The target was thioredoxin from Bacteroidales.

Target sequence: MVAADASAPLGKGLVKNGLPVIVDFSAEWCPPCRKLKPIFTELKGVYAGKVDFVTVNVDSMPELSQDFRVESIPALIYLNAEGEEIYRSVGFQTGEQIKSDISKYFSK

Starting antibody Fv, numbered sequentially along each chain: VH: QVQLVQSGAEVKKPGASVKVSCKASGYTSTYSSLHWVRQAPGQGLEWMGETFPGYDYTTYNEKFKGKATMTRDTSTSTAYMELSSLRSEDTAVYYCTIDLGKEPGLRYWGQGTLVTVSS VL: DIVMTQTPLSLSVTPGQPASISCRSSQSLVDSDGNTYLEWYLQKPGQSPKLLIYKVSNRASGVPDRFSGSGSGTGFTLKISRVEAEDVGVYYCFQDGYIPSTFGGGTKLEIK

Co-folded model of the target and the binder:
């Protein structure tokens, strides 16, 4: 049925500004997800115009989390500007770890 | 029913170390987190840090980095906090406590462990 | 660090009368999803703290309905509609949304 879209990257709809995107899969019942939110907010400011940051609630968007095969949260999925996944991390990450991964995977 | 049982009171000299244990029994959810909280004599509660199950990661209050080391032994359902280079101002009751995840809040508390540091 | 300031420091209440305790945070506790992880605890003499309220206004299981929480942003209130002798102890507010998590300084409630 959606075989005609098989050529489109899974994350294409998440890329809004032609920028690479970090997608945070999260839920309210998840204690490490709570502590990640302020870190994500700070980094969104630091990387404005360079990297977009999007949070997806797995309870309100279960099909999207299923499509990305998110089995444990928090999960950070790194999408290039075409919407292709190039990296992911599972579990809590510090702002320094995320900055390091941005440098490694989103370098030009 | 979840219970947290902590190791007994300790009396230490300045410069020594101490390791406080916190054994969980009963049910705990996969997404629980375990916190350490201290209370110096006659003082309020102070958050020391939090461990996240399944991720082998700890967030510390910066005040206690280098002083406290928080670990877990999943095979025995026991969390540990080691305090190093003890000083008299480390005298306090140390609590372990658990947030179950599905509803926020520190719902289960250990009985507290008094650590007394005196010369 | 988010500083949590409680007022009053102590409170003496006639049994059956209401009590109100304020907690103010040094910055907004509302996160990007609109959640506020503000909690209230009671520590009775000689006991471990016990959770009363989570997420500003939700009573924990087993907590009497005379306890209620309210507030938003930086200002929060715990109310006891009719104080009973068993309510004696020290009340703490706590935020658990930002690292480091921080307690208020405490409010001691006594029976007059």
């Amino acid at each position: 049925m959606v075989a005609a879209d098989a050529s489109a990257p899974l994350g294409k709809g998440l890329v809004k500004n032609g920028l690479p995107v970090i997608v945070d899969f999260s839920a309210e019942w998840c204690p490490p997800c709570r502590k990640l939110k302020p870190i994500f907010t700070e980094l969104k400011g630091v990387y404005a115009g360079k990297v977009d940051f999007v949070t997806v609630n797995v309870d309100s968007m279960p099909e999207l989390s299923q499509d990305f095969r998110v089995e444990s949260i928090p999960a950070l999925i790194y999408l290039n500007a075409e919407g292709e996944e190039i990296y992911r991390s599972v579990g809590f990450q510090t702002g320094e770890q995320i900055k390091s991964d941005i440098s490694k995977y989103f370098s030009k | 029913q979840v219970q947290l049982v902590q190791s007994g009171a300790e009396v230490k000299k300045p410069g020594a170390s101490v390791k406080v244990s916190c054994k969980a029994s009963g049910y705990t959810s996969t997404y629980s987190s375990l916190h350490w909280v201290r209370q110096a004599p006659g003082q309020g509660l102070e958050w020391m840090g939090e461990t996240f199950p399944g991720y082998d990661y700890t967030t510390y209050n910066e005040k206690f980095k280098g002083k406290a080391t928080m670990t877990r032994d999943t095979s025995t359902s026991t969390a540990y906090m080691e305090l190093s280079s003890l000083r008299s101002e480390d005298t306090a009751v140390y609590y372990c406590t658990i947030d179950l995840g599905k509803e926020p809040g520190l719902r289960y508390w250990g009985q507290g462990t008094l650590v007394t540091v005196s010369s | 660090d988010i500083v949590m300031t409680q007022t009053p420091l102590s409170l003496s209440v006639t049994p059956g009368q209401p009590a109100s305790i304020s907690c103010r945070s040094s910055q907004s506790l509302v996160d990007s999803d609109g959640n506020t992880y503000l909690e209230w605890y009671l520590q009775k003499p000689g006991q471990s703290p016990k959770l009363l309220i989570y997420k500003v206004s939700n009573r924990a299981s087993g907590v009497p309905d005379r306890f209620s929480g309210s507030g938003s942003g930086t200002g929060f209130t715990l109310k006891i509609s009719r104080v009973e002798a068993e309510d004696v102890g020290v009340y703490y507010c706590f935020q658990d949304g930002y690292i480091p998590s921080t307690f208020g300084g405490g409010t001691k409630l006594e029976i007059k």

All structures, and every verdict on whether binding rose, fell or held, were computed rather than measured.

Step 1 combined heavy-chain Y31F+F52G+Y57K+G101L, after which the predicted affinity was far lower than for the starting design, the initial reference. The variant could not be placed reliably on the target. In the reference, heavy-chain Tyr31 lay against target Trp29 and Ile73, Phe52 against Pro31, Pro32 and Phe92, and Tyr57 against Phe92 and Thr94. Removing aromatic rings from this largely nonpolar surface was plausibly costly, and leucine may have been cramped where Gly101 skimmed the target, but no single mutation could be blamed.

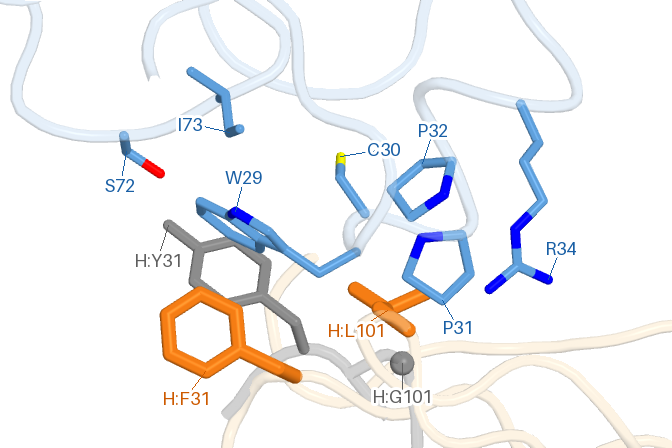
Heavy-chain Y31F and G101L laid onto the earlier pose near target Trp29, Pro31 and Arg34, with old side chains gray, new ones orange and target residues blue. The close-ups each come from a single predicted structure, whose polar contacts are dashed; the text follows the consensus of the predictions, so the two can differ.

Step 2 engineered heavy-chain Y57H + light-chain Y98E into the reference, which greatly loosened modelled binding and left no dependable pose. Heavy-chain Tyr57 had covered target Phe92 and Thr94, while light-chain Tyr98 had rested on target Pro38. Both replacements were smaller and more polar, so either could have spoiled a hydrophobic contact.

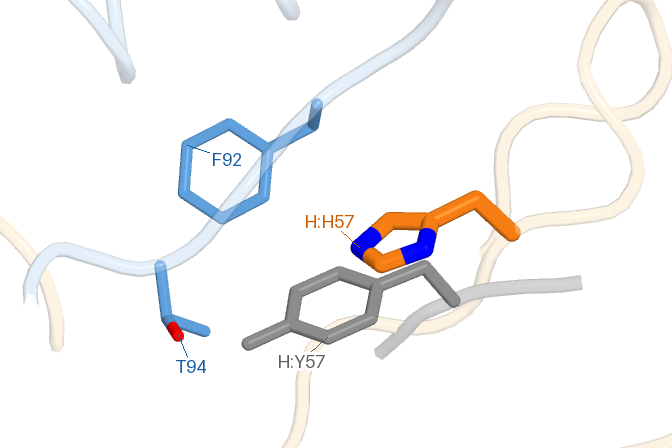
Heavy-chain Y57H beside target Phe92 and Thr94.

In step 3, according to the structural model, heavy-chain F52M decreased binding. Phenylalanine had spanned target Pro31, Pro32 and Phe92, whereas methionine reached only Pro32. Its neighbors shifted too, with heavy-chain Thr59, for example, losing target Phe92. Hydrophobicity alone was apparently not enough: a broad, flat ring seemed better at joining the prolines to the target's aromatic patch.

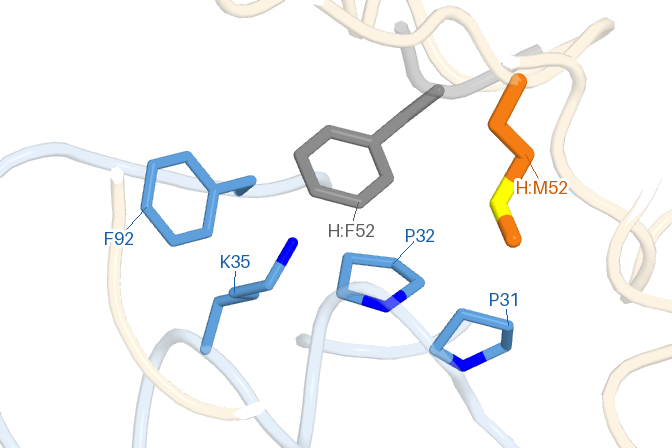
Heavy-chain F52M among target Pro31, Pro32, Lys35 and Phe92.

After light-chain G97L in step 4, the predicted affinity was higher. This CDR-L3 glycine had only grazed target Arg34, Lys35 and Pro38. Leucine settled against Arg34 and Pro38, probably filling spare room along the helix, since an arginine's stem offers nonpolar surface despite its charged tip. Elsewhere, heavy-chain Lys102 gained contact with target Trp29, while heavy-chain Tyr57 and Pro104 let go of target Thr94 and Arg34, respectively. This variant became the reference.

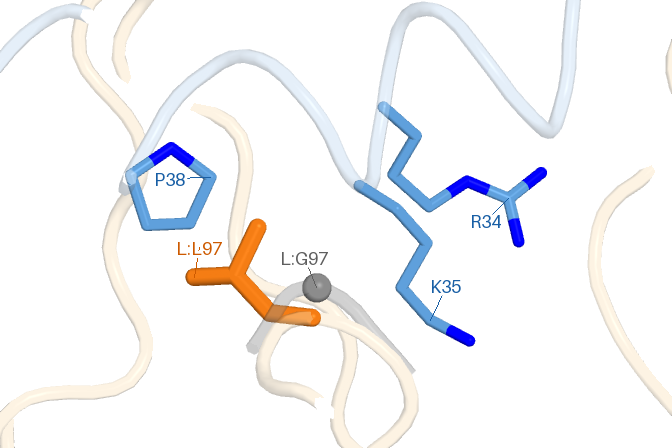
Light-chain G97L beside target Arg34, Lys35 and Pro38.

Step 5 introduced light-chain Y37W+D96N, which tightened modelled binding. Tryptophan lay against target Arg34 as tyrosine had, but offered a larger ring face, a good partner for arginine. Light-chain Asp96, which by then formed salt bridges with target Arg34 and Lys35, gave way to an asparagine that hydrogen-bonded to Lys35. Those salt bridges were evidently dispensable here, although this step could not apportion the gain. Both mutations entered the reference.

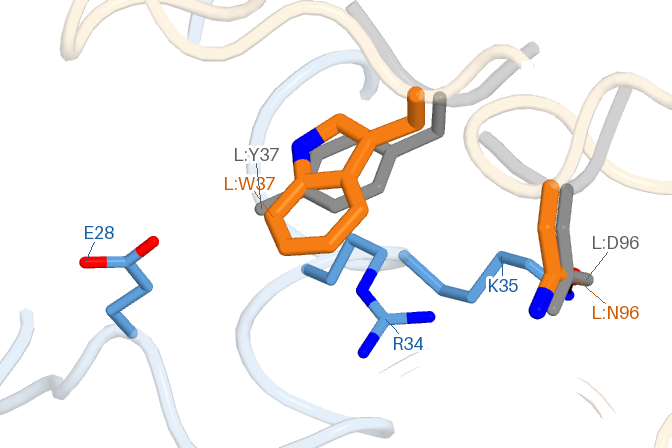
Light-chain D96N and Y37W near target Glu28, Arg34 and Lys35.

In step 6, the model indicated that heavy-chain Y57F+D99E left binding essentially unaffected. Phenylalanine kept the contact with target Phe92, suggesting that the tyrosine hydroxyl mattered little. The longer glutamate retained the salt bridge to target Arg34 and also reached Pro31, which heavy-chain Ser33 stopped touching. Light-chain Asn96 gained a backbone hydrogen bond with target Arg34, but light-chain Asp33 came close to the like-charged target Glu28. Gains and losses may have cancelled, and the reference stayed unchanged.

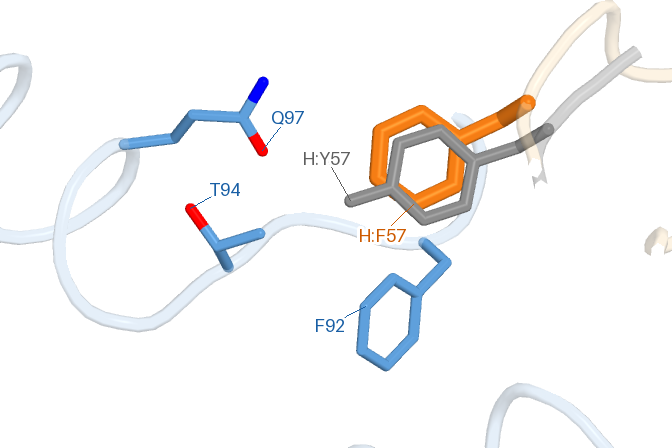
Heavy-chain Y57F near target Phe92, Thr94 and Gln97.

After light-chain I99L in step 7, the predicted affinity was much lower. Isoleucine had lain against both target Lys35 and Phe92, while leucine only brushed Lys35. Heavy-chain Ser33 and Phe52 also lost target Pro31. Leucine has the same volume but branches farther from the backbone, and in this background that shape apparently unsettled the surrounding fit.

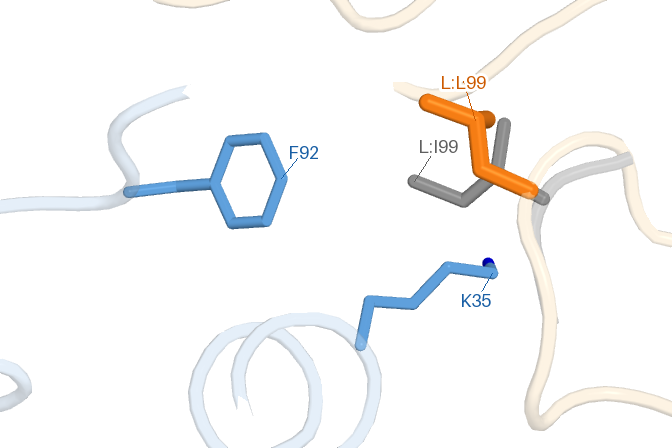
Light-chain I99L with target Lys35 and Phe92.

Step 8 put heavy-chain D56G + light-chain I99L into the reference, and modelled binding loosened. Again leucine missed target Phe92 and scarcely met Lys35, and heavy-chain Ser33 lost target Pro31. The drop was milder than with I99L alone. Heavy-chain position 56 had no lasting target contact as either residue, so any cushioning was presumably indirect, perhaps through the shape of CDR-H2.

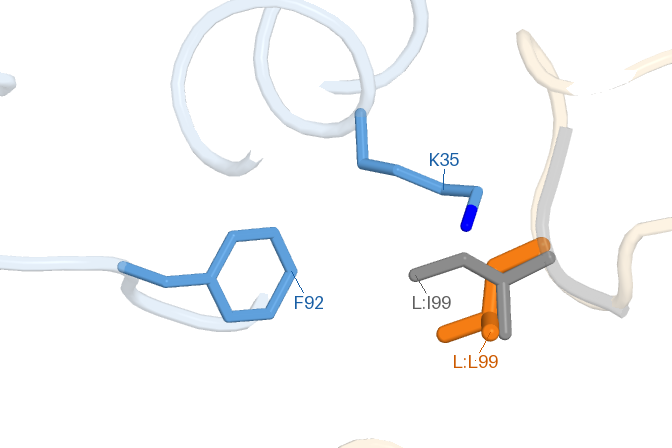
Light-chain I99L, from the variant also carrying heavy-chain D56G, near target Lys35 and Phe92.

In step 9, according to the model, heavy-chain S33R + light-chain W37Y decreased binding sharply, and no trustworthy complex emerged. The small heavy-chain Ser33 had sat against target Pro31. An arginine there may have been too bulky, and it brought positive charge toward target Arg34 and Lys35. The tyrosine also shrank the ring facing Arg34, so the two effects were entangled.

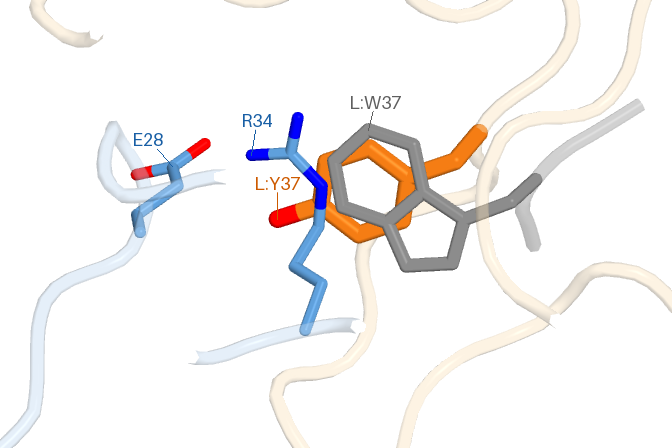
Light-chain W37Y near target Glu28 and Arg34.

After heavy-chain Y57L in step 10, the predicted affinity was lower. Leucine still touched target Phe92 and no other contact changed, so the contacts alone did not explain the loss. Since phenylalanine had been tolerated in step 6, a reasonable inference was that Phe92 preferred an aromatic partner to an aliphatic one.

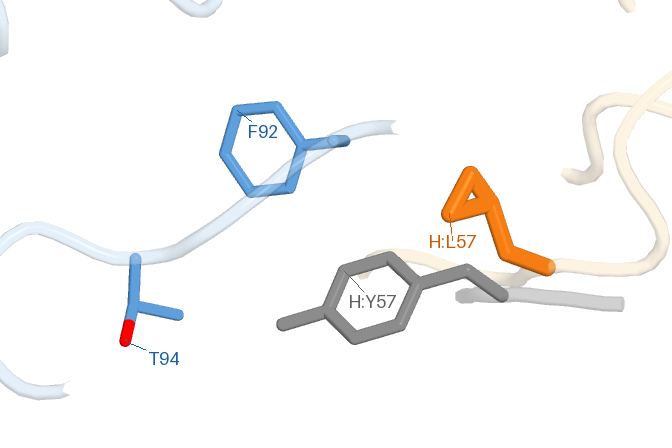
Heavy-chain Y57L beside target Phe92 and Thr94.

Step 11 engineered in heavy-chain S33R+T59W and light-chain W37Y+N96S, which greatly loosened modelled binding and left the pose uncertain. Besides repeating the step 9 pair, it put a large ring where heavy-chain Thr59 had met target Phe92 and shortened the light-chain side chain that hydrogen-bonded to target Lys35. The additions brought no rescue, though their individual effects remained unknown.

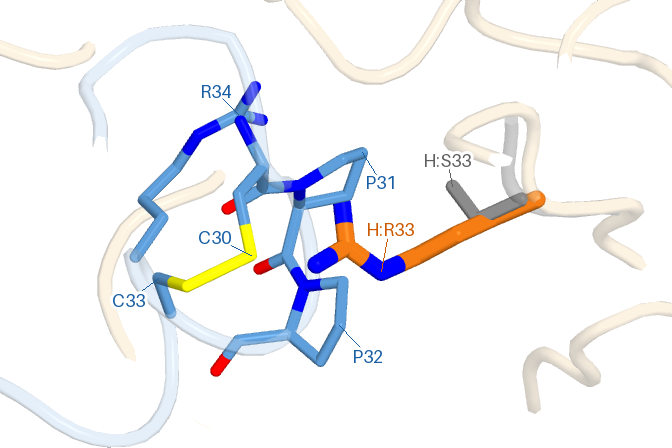
Heavy-chain S33R laid onto the earlier pose beside the target stretch from Cys30 to Arg34.

In step 12, the model showed light-chain W37F decreasing binding. Phenylalanine still lay against target Arg34, but with a smaller, less electron-rich ring than tryptophan's, which probably made it a poorer partner for the cation. Light-chain Asp33 also ended up near target Glu28, a potentially repulsive pairing.

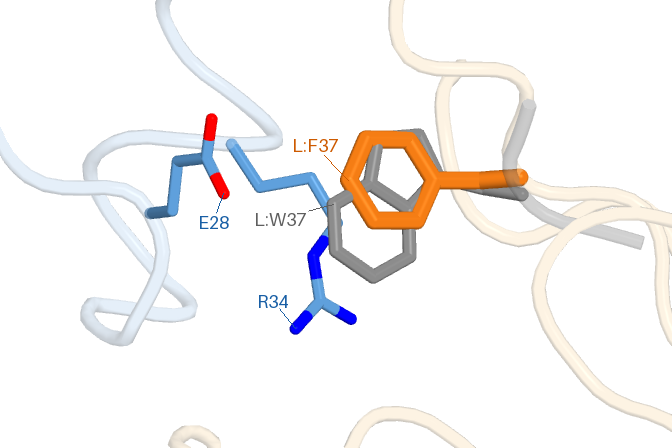
Light-chain W37F near target Glu28 and Arg34.

After heavy-chain D56G+Y57F+D99E+K102R in step 13, the predicted affinity was higher. Heavy-chain Phe57 stayed on target Phe92, and Glu99 both salt-bridged Arg34 and touched Pro31. Light-chain Asn96 again gained its backbone hydrogen bond, while light-chain Asp33 approached target Glu28 and heavy-chain Tyr55 lost target Ile73.

Because Y57F+D99E had been neutral, the gain seemed to require D56G, K102R or both. Arginine's flat guanidinium group may have suited target Trp29 better than the lysine that had touched it, and glycine, which made no steady contact, may have relaxed CDR-H2. All four mutations were carried into the new reference.

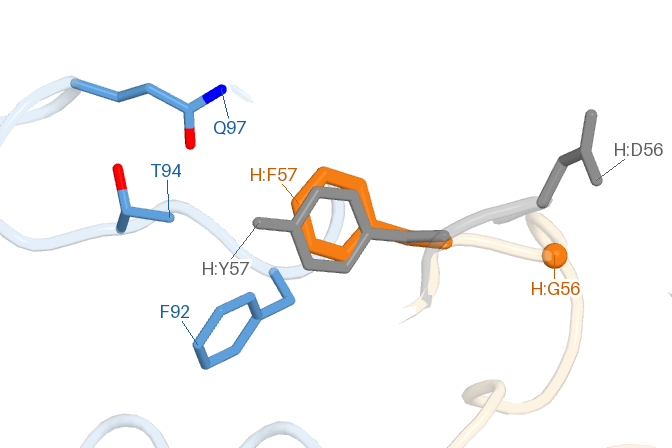
Heavy-chain Y57F and D56G near target Phe92, Thr94 and Gln97.

Step 14 introduced heavy-chain Y31P+S33R+F52L and light-chain S101P, which severely loosened modelled binding, with no credible pose. In the reference, heavy-chain Tyr31 met target Trp29, Ser33 met Pro31, and Phe52 reached across Pro31, Pro32, Lys35 and Phe92. Light-chain Ser101 hydrogen-bonded to target Lys35. The variant gave up rings and that hydroxyl, and the prolines may have distorted their loops. Like the other S33R variants, it fared badly without isolating the arginine's role.

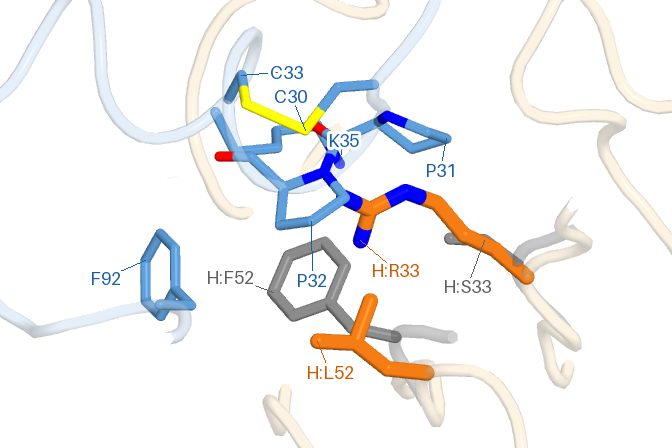
Heavy-chain S33R and F52L laid onto the earlier pose near target Pro31, Pro32, Lys35 and Phe92.

In step 15, according to the model, light-chain W37Y decreased binding. Tyrosine kept the contact with target Arg34, and nothing else changed. Together with W37F, this suggested that tryptophan's larger ring was what mattered, and that it had contributed in step 5. The loss was smaller than in step 9, casting further suspicion on heavy-chain S33R, although the backgrounds differed.

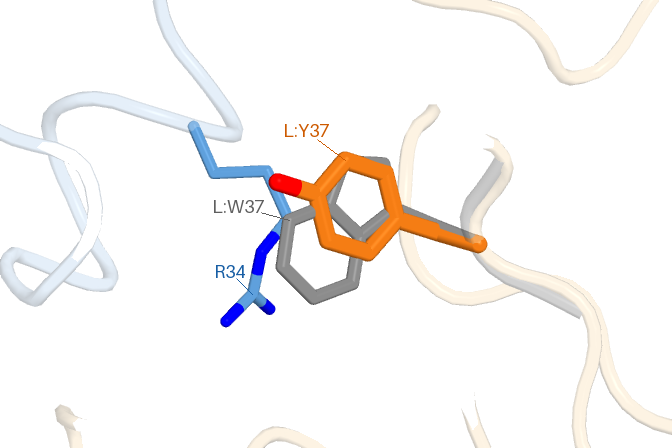
Light-chain W37Y against target Arg34.

After heavy-chain Y31N+F52L+Y55R+E99S in step 16, the predicted affinity was far lower and the complex could not be modelled with confidence. The mutations removed the rings of heavy-chain Tyr31 from target Trp29, Phe52 from the proline patch, and Tyr55 from Val90 and Gly91. Serine also could not replace the salt bridge from heavy-chain Glu99 to target Arg34. Any of these losses could have contributed.

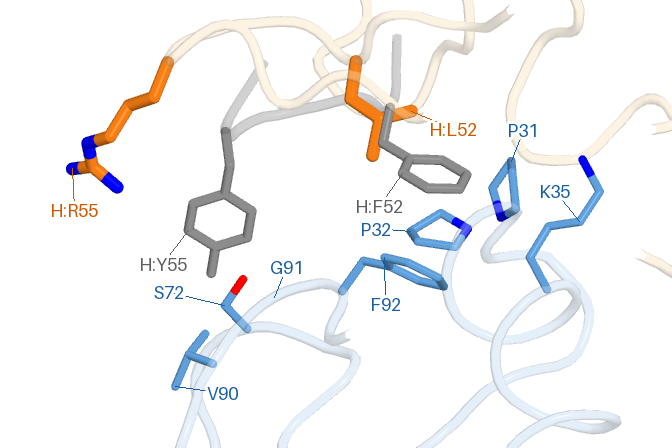
Heavy-chain F52L and Y55R laid onto the earlier pose near target Pro31, Pro32, Val90, Gly91 and Phe92.

Step 17 engineered in heavy-chain R107Q + light-chain I99L, which roughly preserved modelled binding. Heavy-chain position 107 had no stable target contact before or after. This time leucine held on to both target Lys35 and Phe92. Light-chain Asn35 gained a hydrogen bond to target Glu28, while heavy-chain Thr59 lost target Phe92. The cost of I99L thus appeared to depend on whether its surroundings let it keep isoleucine's contacts. The reference was retained.

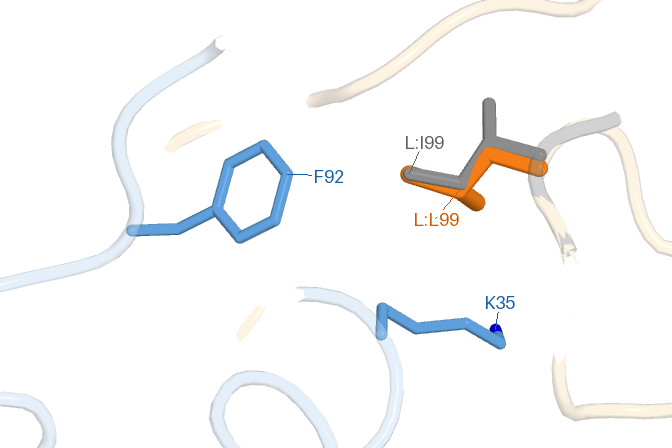
Light-chain I99L, from the variant also carrying heavy-chain R107Q, near target Lys35 and Phe92.

The best design overall came from step 13 and carried heavy-chain D56G+Y57F+D99E+K102R and light-chain Y37W+D96N+G97L. It had a confidently modelled interface and was predicted to bind far better than the start.

Final sequence: VH: QVQLVQSGAEVKKPGASVKVSCKASGYTSTYSSLHWVRQAPGQGLEWMGETFPGYGFTTYNEKFKGKATMTRDTSTSTAYMELSSLRSEDTAVYYCTIELGREPGLRYWGQGTLVTVSS VL: DIVMTQTPLSLSVTPGQPASISCRSSQSLVDSDGNTWLEWYLQKPGQSPKLLIYKVSNRASGVPDRFSGSGSGTGFTLKISRVEAEDVGVYYCFQNLYIPSTFGGGTKLEIK

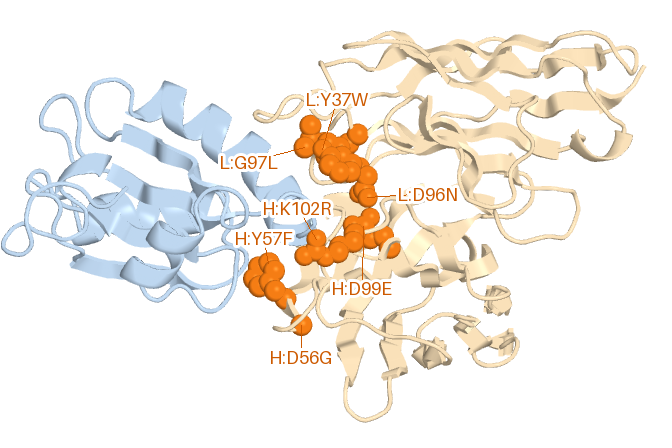
The whole final complex, with the target pale blue, the binder pale orange and side chains differing from the start as orange spheres.

The predictions favored a binder that surrounded target Arg34 and Lys35 with both packing and polar partners. Arg34 was best served by tryptophan at light-chain 37, leucine at light-chain 97 and an acid at heavy-chain 99. Lys35 was held by heavy-chain Glu50 and light-chain Asn96 and Ser101. Farther along the helix, target Lys37 paired with light-chain Asp31 and Asp33, and target Pro38 with light-chain Leu97 and Tyr98.

On the target's nonpolar patch of Pro31, Pro32 and Phe92, the models favored phenylalanine at heavy-chain 52 and phenylalanine or tyrosine at 57, with isoleucine the safer choice at light-chain 99. Heavy-chain Tyr55 covered target Val90 and Gly91, and heavy-chain Tyr31 and Arg102 met target Trp29. The predictions argued against aliphatic replacements at heavy-chain 52 or 57 and smaller rings at light-chain 37. Less certainly, because the evidence came only from combinations, they also disfavored arginine at heavy-chain 33 and charged substitutes for the interface tyrosines.